Antibody variants against an Activator of Hsp90 ATPase homologue domain

How does an antibody hold a surface where acidic loops lie beside methionines and aromatic rings? Carboxylates give up water reluctantly and need hydrogen-bond partners when buried, while nonpolar groups call for a close fit. This site on the Activator of Hsp90 ATPase homologue 1/2-like C-terminal domain-containing protein from Alphaproteobacteria poses both problems. All structures and binding effects described here come from computation, and none has been measured.

Target sequence: MADLKLEREFPVEPATLFAWISDGAKLLQWWGPEGMHVPEHDLDFSRLGPWYSVMQNSEGQQYKVSGHVTHVDPPNSVGFTWAWHDDQDQRGAESHVTFSVTATDSGSRLVLDHRELADAEVAANHNQGWTSSLRKLEANCK

Starting antibody Fv: VH: QVQLVQSGAEVKKPGASVKVSCKAFGYSFTFYVIHWVRQAPGQGLEWVGWIVPKTGNTNYAQKFQGRVTMTRDTSISTAYMELSRLRSDDTAVYYCARSQFFGPAFYIWGQGTMVTVSS VL: DIQMTQSPSSVSASVGDRVTIACRASESISKYLNWYQQRPGKAPQLLIYAASNLQSGVPSRFSGSGSGTDFTLTINSLQPEDFATYYCQQSYSASTTFGGGTKLEIK

Predicted structure:
């Protein structure tokens, strides 16, 4: 098992950042690495229960991830499970993501904590994807 | 260990065809797009096309339309590139490369297959 | 297709030098530009993806910048192993394209 953790600071109030990482309409504006779009989803971290997204790259390759929201604590944190689907639409290994928001002197801080990944290589790949997605969040949440 | 292993070098005459294989190891073959990129001796990298292993969908560079066919066999995790009506200027090393899930950034490359076309 | 133009086509430099290589796209590609290093007889190696992100295992003396149409690769304090050919590549469109390459030679 391996974990990854990313931190980013934003020049907005904690409640504003929390809306960007929990509300479905706002999530959709930054969800997925740069160059991908989300043609199909039920993406909303503002309530408990199931979620999924289908991400599609410029080559038309689709990637489905799904899980369930495990906690919602406005304006502080949300948690959700994460598993990729294979070619037969079966969920693979499950991991857990927590978004945490804290106040800073000049705005707010997001901590993204993705735990229970299979190994260090899987964690490095997810770090790459989350880093790219977070650049889109930074561009939106100013 | 994630890797792509290609078939061995080929020597062909003008007008013939060549089929190069690219076998994937260490990952789910249908999760990533496979690209083909060639390099003539002393020259730069030239994109040939891609195949989506999940669907078999392809996209070829304009220059190769009508001469290249990309296929795959998902049961053996192998992609193929066939180039027909070979000319001397098709002499090159042919690489397969795996796309990332977010798009065509090539971290994983095959070792390359030298194709020599001479009369 | 989106045309990628690299400059210079070659550069001579010494160990310890700072080198900048430019890449220009024929239309905006946002930040969807990658850089590769290729040593003679070897497959290319990814250095930078999405204009500025260092691939895991790449030394911090490499950096990338730019967006839109104009991009640069910078190598600070050249090392002997950096003498190779460098390629840019746009990953914006479904039909990806490479620049013509820049050969970095020892002076």
């Amino acid at each position: 098992m391996a974990d990854l953790k990313l931190e980013r600071e934003f020049p907005v109030e904690p409640a504003t950042l929390f809306a960007w990482i929990s509300d479905g309409a706002k999530l959709l504006q930054w969800w997925g690495p740069e160059g991908m779009h989300v043609p199909e989803h039920d993406l909303d971290f503002s309530r408990l229960g199931p979620w999924y997204s289908v991400m599609q790259n410029s080559e038309g390759q689709q990637y489905k991830v799904s899980g369930h929201v495990t906690h919602v604590d406005p304006p502080n944190s949300v948690g959700f499970t994460w598993a990729w689907h294979d070619d037969q639409d079966q969920r693979g290994a499950e991991s857990h993501v927590t978004f945490s928001v804290t106040a800073t002197d000049s705005g707010s801080r997001l901590v993204l904590d993705h735990r229970e990944l299979a190994d260090a290589e899987v964690a490095a790949n997810h770090n790459q994807g989350w880093t790219s997605s977070l650049r889109k969040l930074e561009a939106n949440c100013k | 260990q994630v890797q792509l292993v290609q078939s061995g070098a080929e020597v062909k005459k003008p007008g013939a065809s060549v089929k190069v294989s690219c076998k994937a190891f260490g990952y789910s073959f249908t999760f990533y797009v496979i690209h083909w990129v060639r390099q003539a001796p002393g020259q730069g990298l030239e994109w040939v096309g891609w195949i989506v292993p999940k669907t078999g969908n392809t996209n070829y560079a304009q220059k190769f339309q009508g001469r290249v066919t990309m296929t795959r066999d998902t049961s053996i995790s192998t992609a193929y590139m066939e180039l027909s009506r070979l000319r001397s200027d098709d002499t090159a090393v042919y690489y397969c490369a795996r796309s990332q899930f977010f798009g065509p950034a090539f971290y994983i490359w095959g070792q390359g297959t030298m194709v020599t076309v001479s009369s | 297709d989106i045309q990628m133009t690299q400059s210079p086509s070659s550069v001579s430099a010494s160990v310890g030098d700072r080198v900048t290589i430019a890449c220009r796209a024929s239309e905006s590609i946002s930040k969807y530009l990658n850089w590769y290093q290729q040593r003679p007889g070897k497959a290319p190696q990814l250095l930078i993806y999405a204009a500025s992100n260092l691939q895991s295992g790449v030394p911090s003396r490499f950096s990338g910048s730019g967006s839109g149409t104009d991009f640069t690769l910078t190598i600070n304090s050249l090392q002997p192993e950096d003498f190779a050919t460098y390629y840019c590549q746009q990953s914006y469109s479904a039909s990806t394209t490479f620049g013509g390459g820049t050969k970095l030679e020892i002076k």

Numbering runs sequentially along each chain. Antibody residues are marked heavy or light, and all others belong to the target. Each design is made from and compared with the reference, the best design so far, which at first is the starting Fv.

1. What happens with K to N at light position 31 and Y to H at light position 32? In CDR-L1, light K31 has no lasting target contact, while light Y32 rests against target E34 and G35 and hydrogen-bonds to the G35 backbone. The predicted effect is positive, and this design becomes the reference. Light N31 hydrogen-bonds to E34, and light H32 stays against E34 but lacks the backbone bond. The new amide bond may outweigh that loss, though neither mutation can be credited alone.

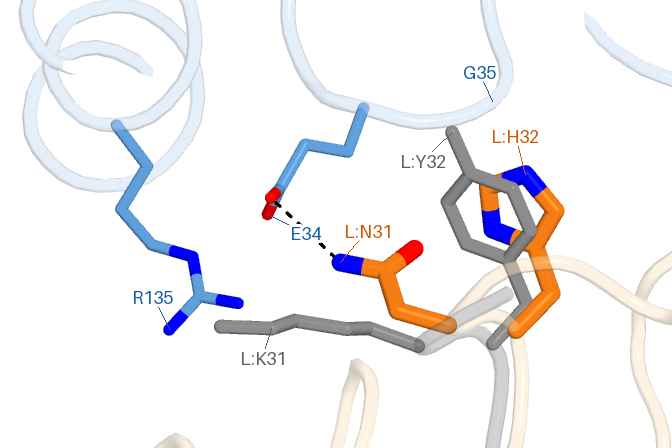
K to N at light position 31 and Y to H at light position 32 near target E34, G35 and R135, with old side chains gray, new ones orange and target residues blue. Dashes in these pictures mark polar contacts in a single prediction; the text counts only contacts that most of the models share.

2. How does CDR-H3 respond to F to D at heavy position 102 with P to T at heavy position 104? In the starting model, heavy F102 lies against target P33, M36 and Q128, and heavy P104 against E59. The predicted effect is strongly negative, so the reference stands. The antibody can no longer be placed reliably, which leaves its contacts unknown. Losing either the aromatic surface or proline's backbone constraint could be responsible.

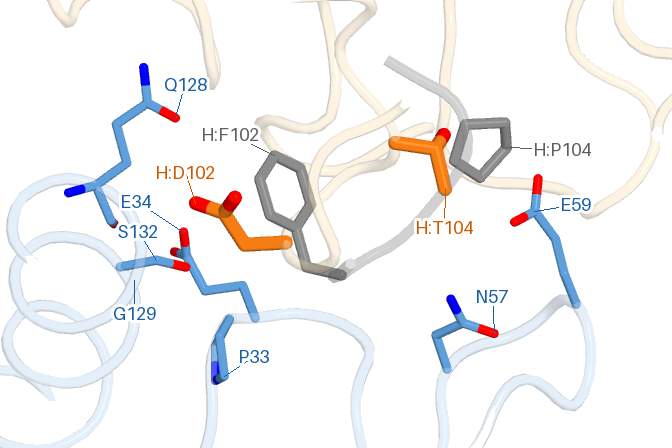
F to D at heavy position 102 and P to T at heavy position 104, with target P33, E59 and Q128.

3. What about S to E at heavy position 99 with G to Y at heavy position 103? Within CDR-H3, heavy S99 hydrogen-bonds to target E59, and heavy G103 grazes N57 and E59. The pair has a large negative predicted effect and is dropped. No dependable complex emerges. Glutamate would put a like charge beside E59, and tyrosine needs far more room than glycine, so either may be at fault.

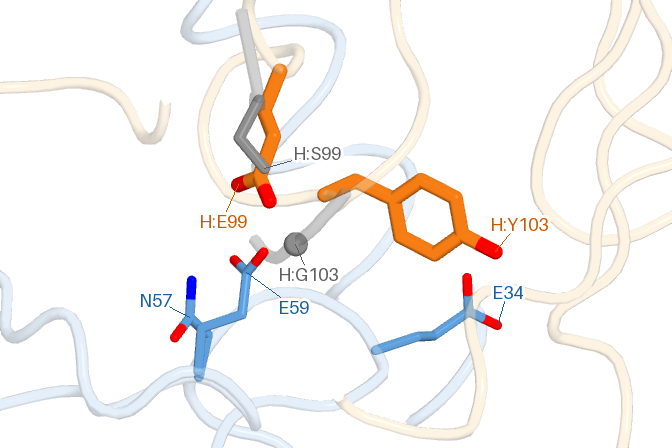
S to E at heavy position 99 and G to Y at heavy position 103, with target E34, N57 and E59.

4. What follows from T to A at heavy position 30 and P to V at heavy position 104? Heavy T30, in CDR-H1, hydrogen-bonds to target D87 and, through its backbone, to Q61, while heavy P104 leans on E59. The effect is predicted to be sharply negative, and neither mutation is kept. The binding geometry becomes uncertain. Alanine has no hydroxyl to offer D87 and valine may reshape CDR-H3, but this pair cannot separate the two explanations.

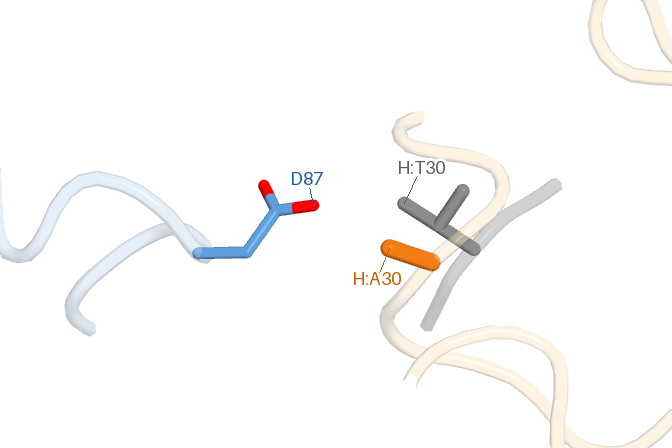
T to A at heavy position 30, beside target D87.

5. How does T to F at heavy position 30 fare alongside N to K at light position 31? Heavy T30 bonds to target Q61 and D87, and light N31 to E34. Here the predicted effect is heavily negative, leaving the reference in place. There is no trustworthy arrangement to inspect. Since lysine merely restores a starting residue, the bulky nonpolar ring near D87 seems the likelier cause, although giving up the bond to E34 may contribute.

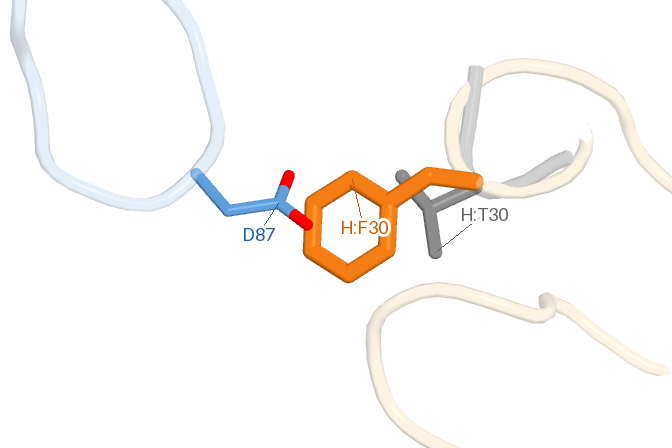
T to F at heavy position 30 near target D87, with the variant laid onto the earlier design's pose.

6. What does H to Y at heavy position 35 do? Heavy H35, in CDR-H1, both presses against target E59 and hydrogen-bonds to it. This single mutation has a strongly negative predicted effect and is set aside. The model settles on no clear binding mode. Tyrosine can also donate a hydrogen bond, but its greater reach probably fails to suit the space around E59.

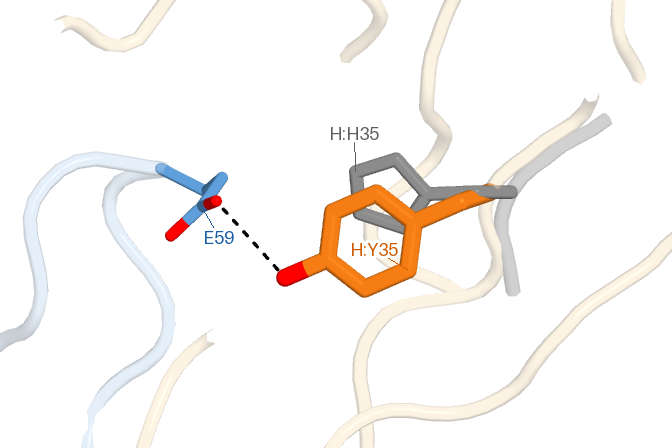
H to Y at heavy position 35, beside target E59.

7. What comes of P to H at heavy position 104? The proline sits against target E59. A large negative effect is predicted, so proline stays. The variant's placement is too uncertain to assign contacts. Histidine could in principle bond to a carboxylate, but it is larger and frees the backbone, which may disturb the loop's fit.

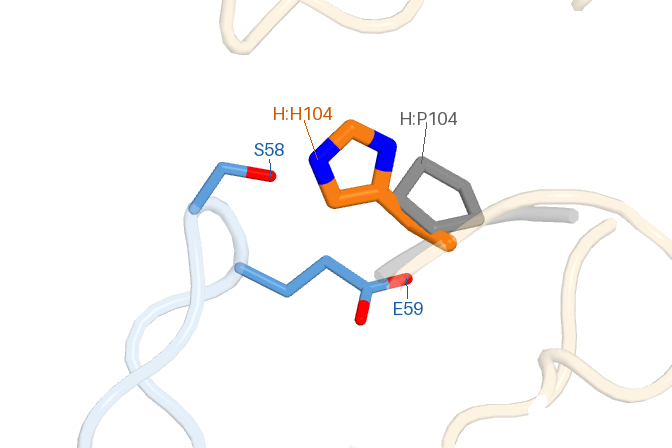
P to H at heavy position 104 near target S58 and E59, with the variant superimposed on the earlier design's pose.

8. What is the result of S to T at heavy position 99 with Q to D at heavy position 100? Heavy S99 bonds to target E59, and its CDR-H3 neighbor heavy Q100 brushes N57, E59, Y63 and Q128. The predicted effect is negative by a wide margin, and the reference holds. No reliable interface is modelled. Threonine retains a hydroxyl but adds a methyl group that may crowd it, while aspartate may repel E59.

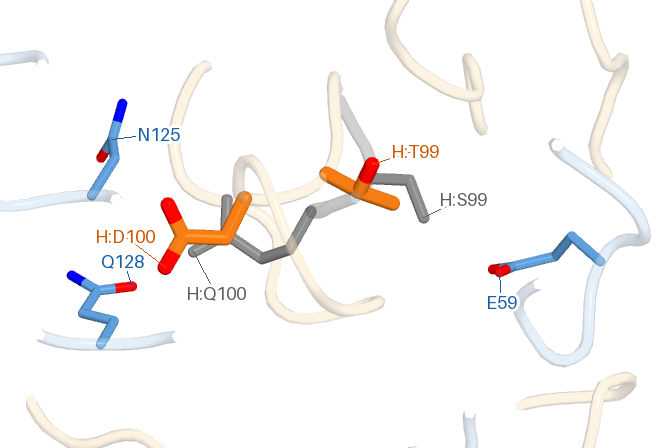
S to T at heavy position 99 and Q to D at heavy position 100, with target E59, N125 and Q128.

9. And Q to E at heavy position 100 with G to P at heavy position 103? Both original residues lightly touch target N57 and E59, and the glutamine also skims Y63 and Q128. Together the mutations give a steeply negative predicted effect and are discarded. How this variant would sit is unresolved. An added acid near E59 is one plausible cause, and another is that proline forbids many backbone angles open to glycine.

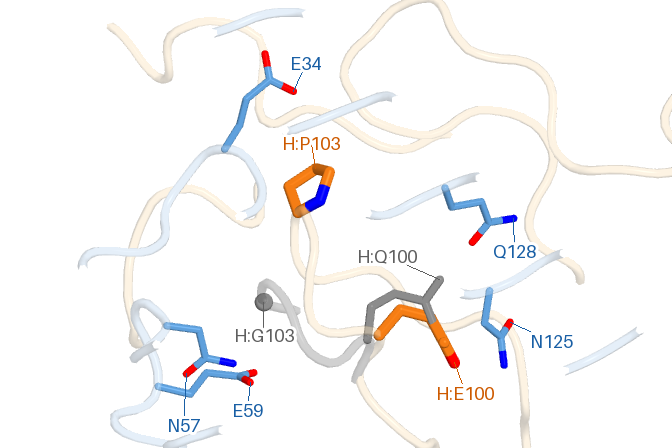
Q to E at heavy position 100 and G to P at heavy position 103, with target N57, E59 and Q128.

10. What does P to V at heavy position 104 do by itself? The proline ring contacts target E59. Its replacement has a strongly negative predicted effect and is not retained. Again no credible complex forms, so this mutation could suffice to explain design 4. With threonine, histidine and valine all appearing in poor designs, the position seems to need proline's particular shape or constraint.

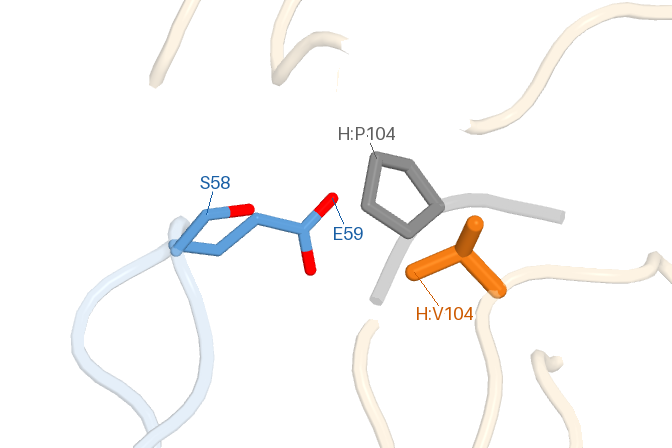
P to V at heavy position 104, near target S58 and E59.

11. How does Q to D at heavy position 100 combine with H to F at light position 32? Heavy Q100 makes glancing contact with target N57, E59, Y63 and Q128, and light H32 rests on E34. The predicted effect is severely negative, and the reference is unchanged. The new contacts cannot be read with confidence. Every design with an acid at heavy position 100 has fared badly, suggesting repulsion from E59, though each carries another mutation too.

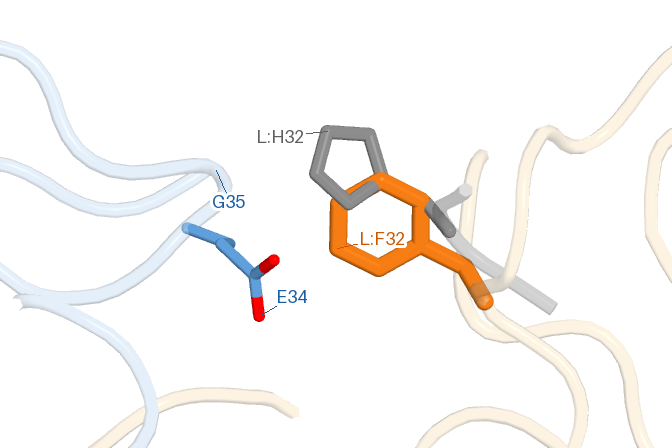
H to F at light position 32, beside target E34 and G35.

12. What happens with N to V at light position 53? In CDR-L2, light N53 hydrogen-bonds to and lies against R135, on a target helix. The predicted effect is positive, and valine enters the reference. Light V53 only grazes R135, so the contacts do not explain the gain. Possibly the original bond is worth little in competition with water.

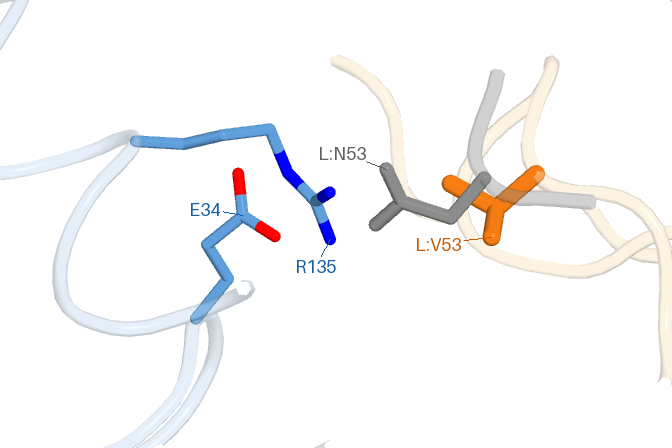
N to V at light position 53, near target E34 and R135.

13. What does a methyl group change, in G to A at heavy position 103? The glycine just reaches target N57 and E59. The computed effect is large and negative, so glycine remains. The antibody loses any well-defined placement. Alongside the designs carrying tyrosine and proline, this suggests that the loop needs glycine's backbone freedom or has no room for a side chain here.

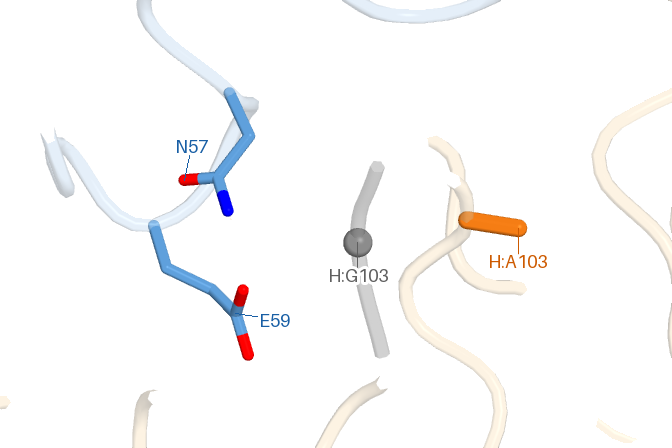
G to A at heavy position 103 near target N57 and E59, with the variant overlaid on the earlier design's pose.

14. How does H to F at light position 32 fare alone? In the current reference, light H32 has only faint contact with target E34 and G35. A positive effect is predicted, making this the new reference. Light F32 settles against G35, and elsewhere heavy K54 gains a hydrogen bond to the target Q62 backbone. A nonpolar ring may cover the glycine's exposed backbone better. The result also points to heavy D100 as the likely problem in design 11.

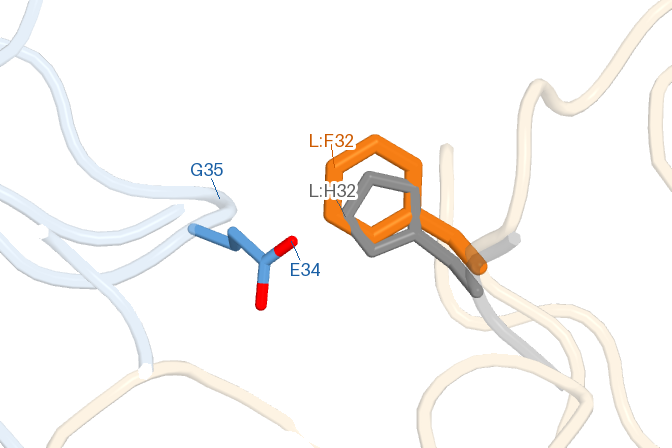
H to F at light position 32, with target E34 and G35.

15. What follows from F to L at light position 32 and Y to L at light position 92? Light F32 lies on target G35, while light Y92, in CDR-L3, has no persistent target contact. The predicted effect is positive, and both leucines are carried forward. Light L32 fits against E34 as well as G35, and light L92 brushes S58. The branched side chain at light position 32 may follow the target loop more closely, but either mutation could supply the gain.

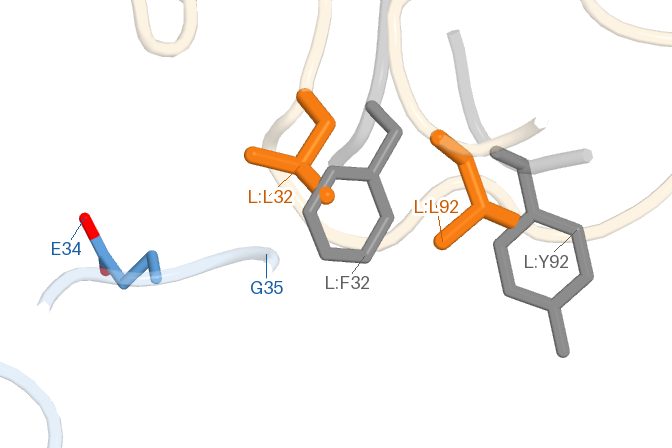
F to L at light position 32 and Y to L at light position 92, with target E34 and G35.

16. What about F to Y at heavy position 101 with L to W at light position 32? Heavy F101, in CDR-H3, nestles among target P33, M36, M55, Y63 and W84, with a backbone hydrogen bond to N57. Light L32 covers E34 and G35. The predicted effect is strongly negative, and the reference stays. Heavy Y101 loses M55 and W84 while keeping the other contacts, and light W32 still covers E34 and G35. New packing of heavy F102 on P33 and light A94 on E59 does not compensate. The added hydroxyl may be unwelcome in a largely nonpolar pocket, though tryptophan's bulk could also matter.

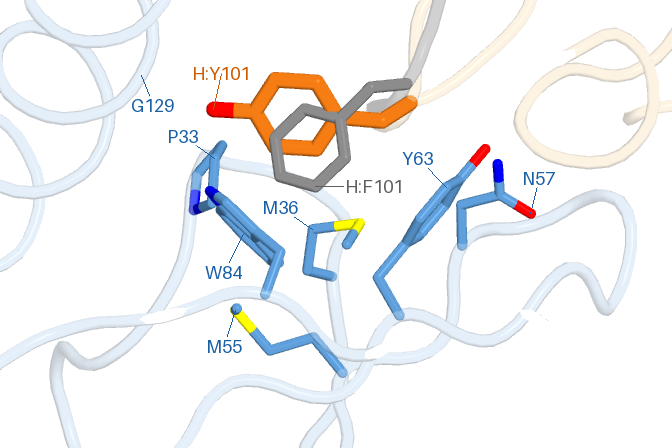
F to Y at heavy position 101, among target P33, M36, M55, N57, Y63 and W84.

17. What comes of F to D at heavy position 102 with Y to H at light position 49? Heavy F102 now rests on target M36, and the framework residue light Y49 lies against Q128 and hydrogen-bonds to it. The predicted effect is roughly neutral, so the reference is kept. Heavy D102 contacts P33 and M36, and light H49 preserves the bond to Q128. Unless the mutations offset each other, heavy position 102 does not need a ring, which implicates the loss of proline in design 2.

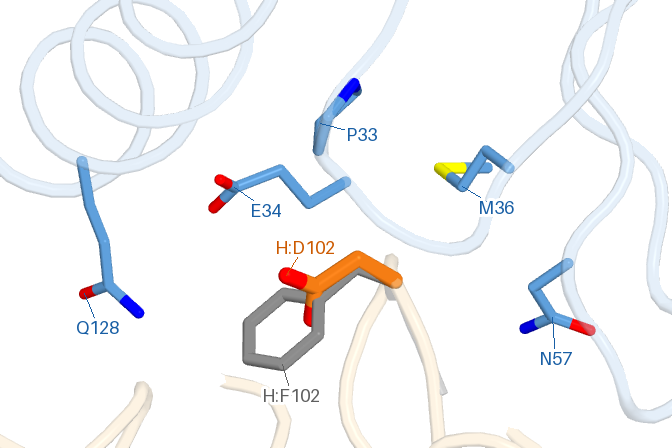
F to D at heavy position 102, near target P33, M36 and Q128.

The best design overall is design 15, whose predicted effect relative to the start is strongly positive and whose interface is modelled with confidence. It carries light N31, L32, V53 and L92, with the heavy chain unchanged.

Final sequence: VH: QVQLVQSGAEVKKPGASVKVSCKAFGYSFTFYVIHWVRQAPGQGLEWVGWIVPKTGNTNYAQKFQGRVTMTRDTSISTAYMELSRLRSDDTAVYYCARSQFFGPAFYIWGQGTMVTVSS VL: DIQMTQSPSSVSASVGDRVTIACRASESISNLLNWYQQRPGKAPQLLIYAASVLQSGVPSRFSGSGSGTDFTLTINSLQPEDFATYYCQQSLSASTTFGGGTKLEIK

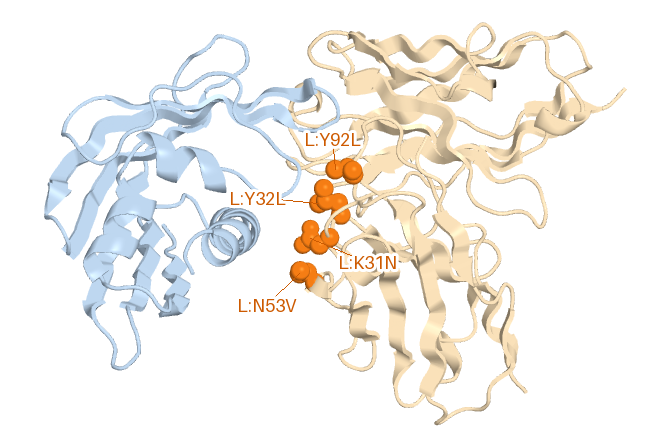
The whole final complex, with the target pale blue, the antibody pale orange and side chains that differ from the start as orange spheres.

What does this target want from a binder? The predictions favor a closely fitted surround for target E59, with hydrogen bonds from heavy H35 and S99 and packing from heavy V33, W50 and P104. They also favor phenylalanine at heavy position 101, reaching into the pocket lined by target M55 and W84, and glycine and proline at heavy positions 103 and 104, probably for loop shape. Heavy T30 and F31 extend the modelled interface to Q61, Y63 and D87, and heavy K54 forms a salt bridge with D87.

On the light chain, the favored combination is an amide at position 31 bonding to target E34, a moderately sized nonpolar residue at 32 against E34 and G35, and aliphatic residues at 53 and 92. Light position 49 supplies a hydrogen-bond partner for Q128, and heavy position 102 appears tolerant. The predictions argue against adding acids or bulk around E59, against replacing the CDR-H3 glycine or proline and, less certainly, against a hydroxyl on the ring at heavy position 101.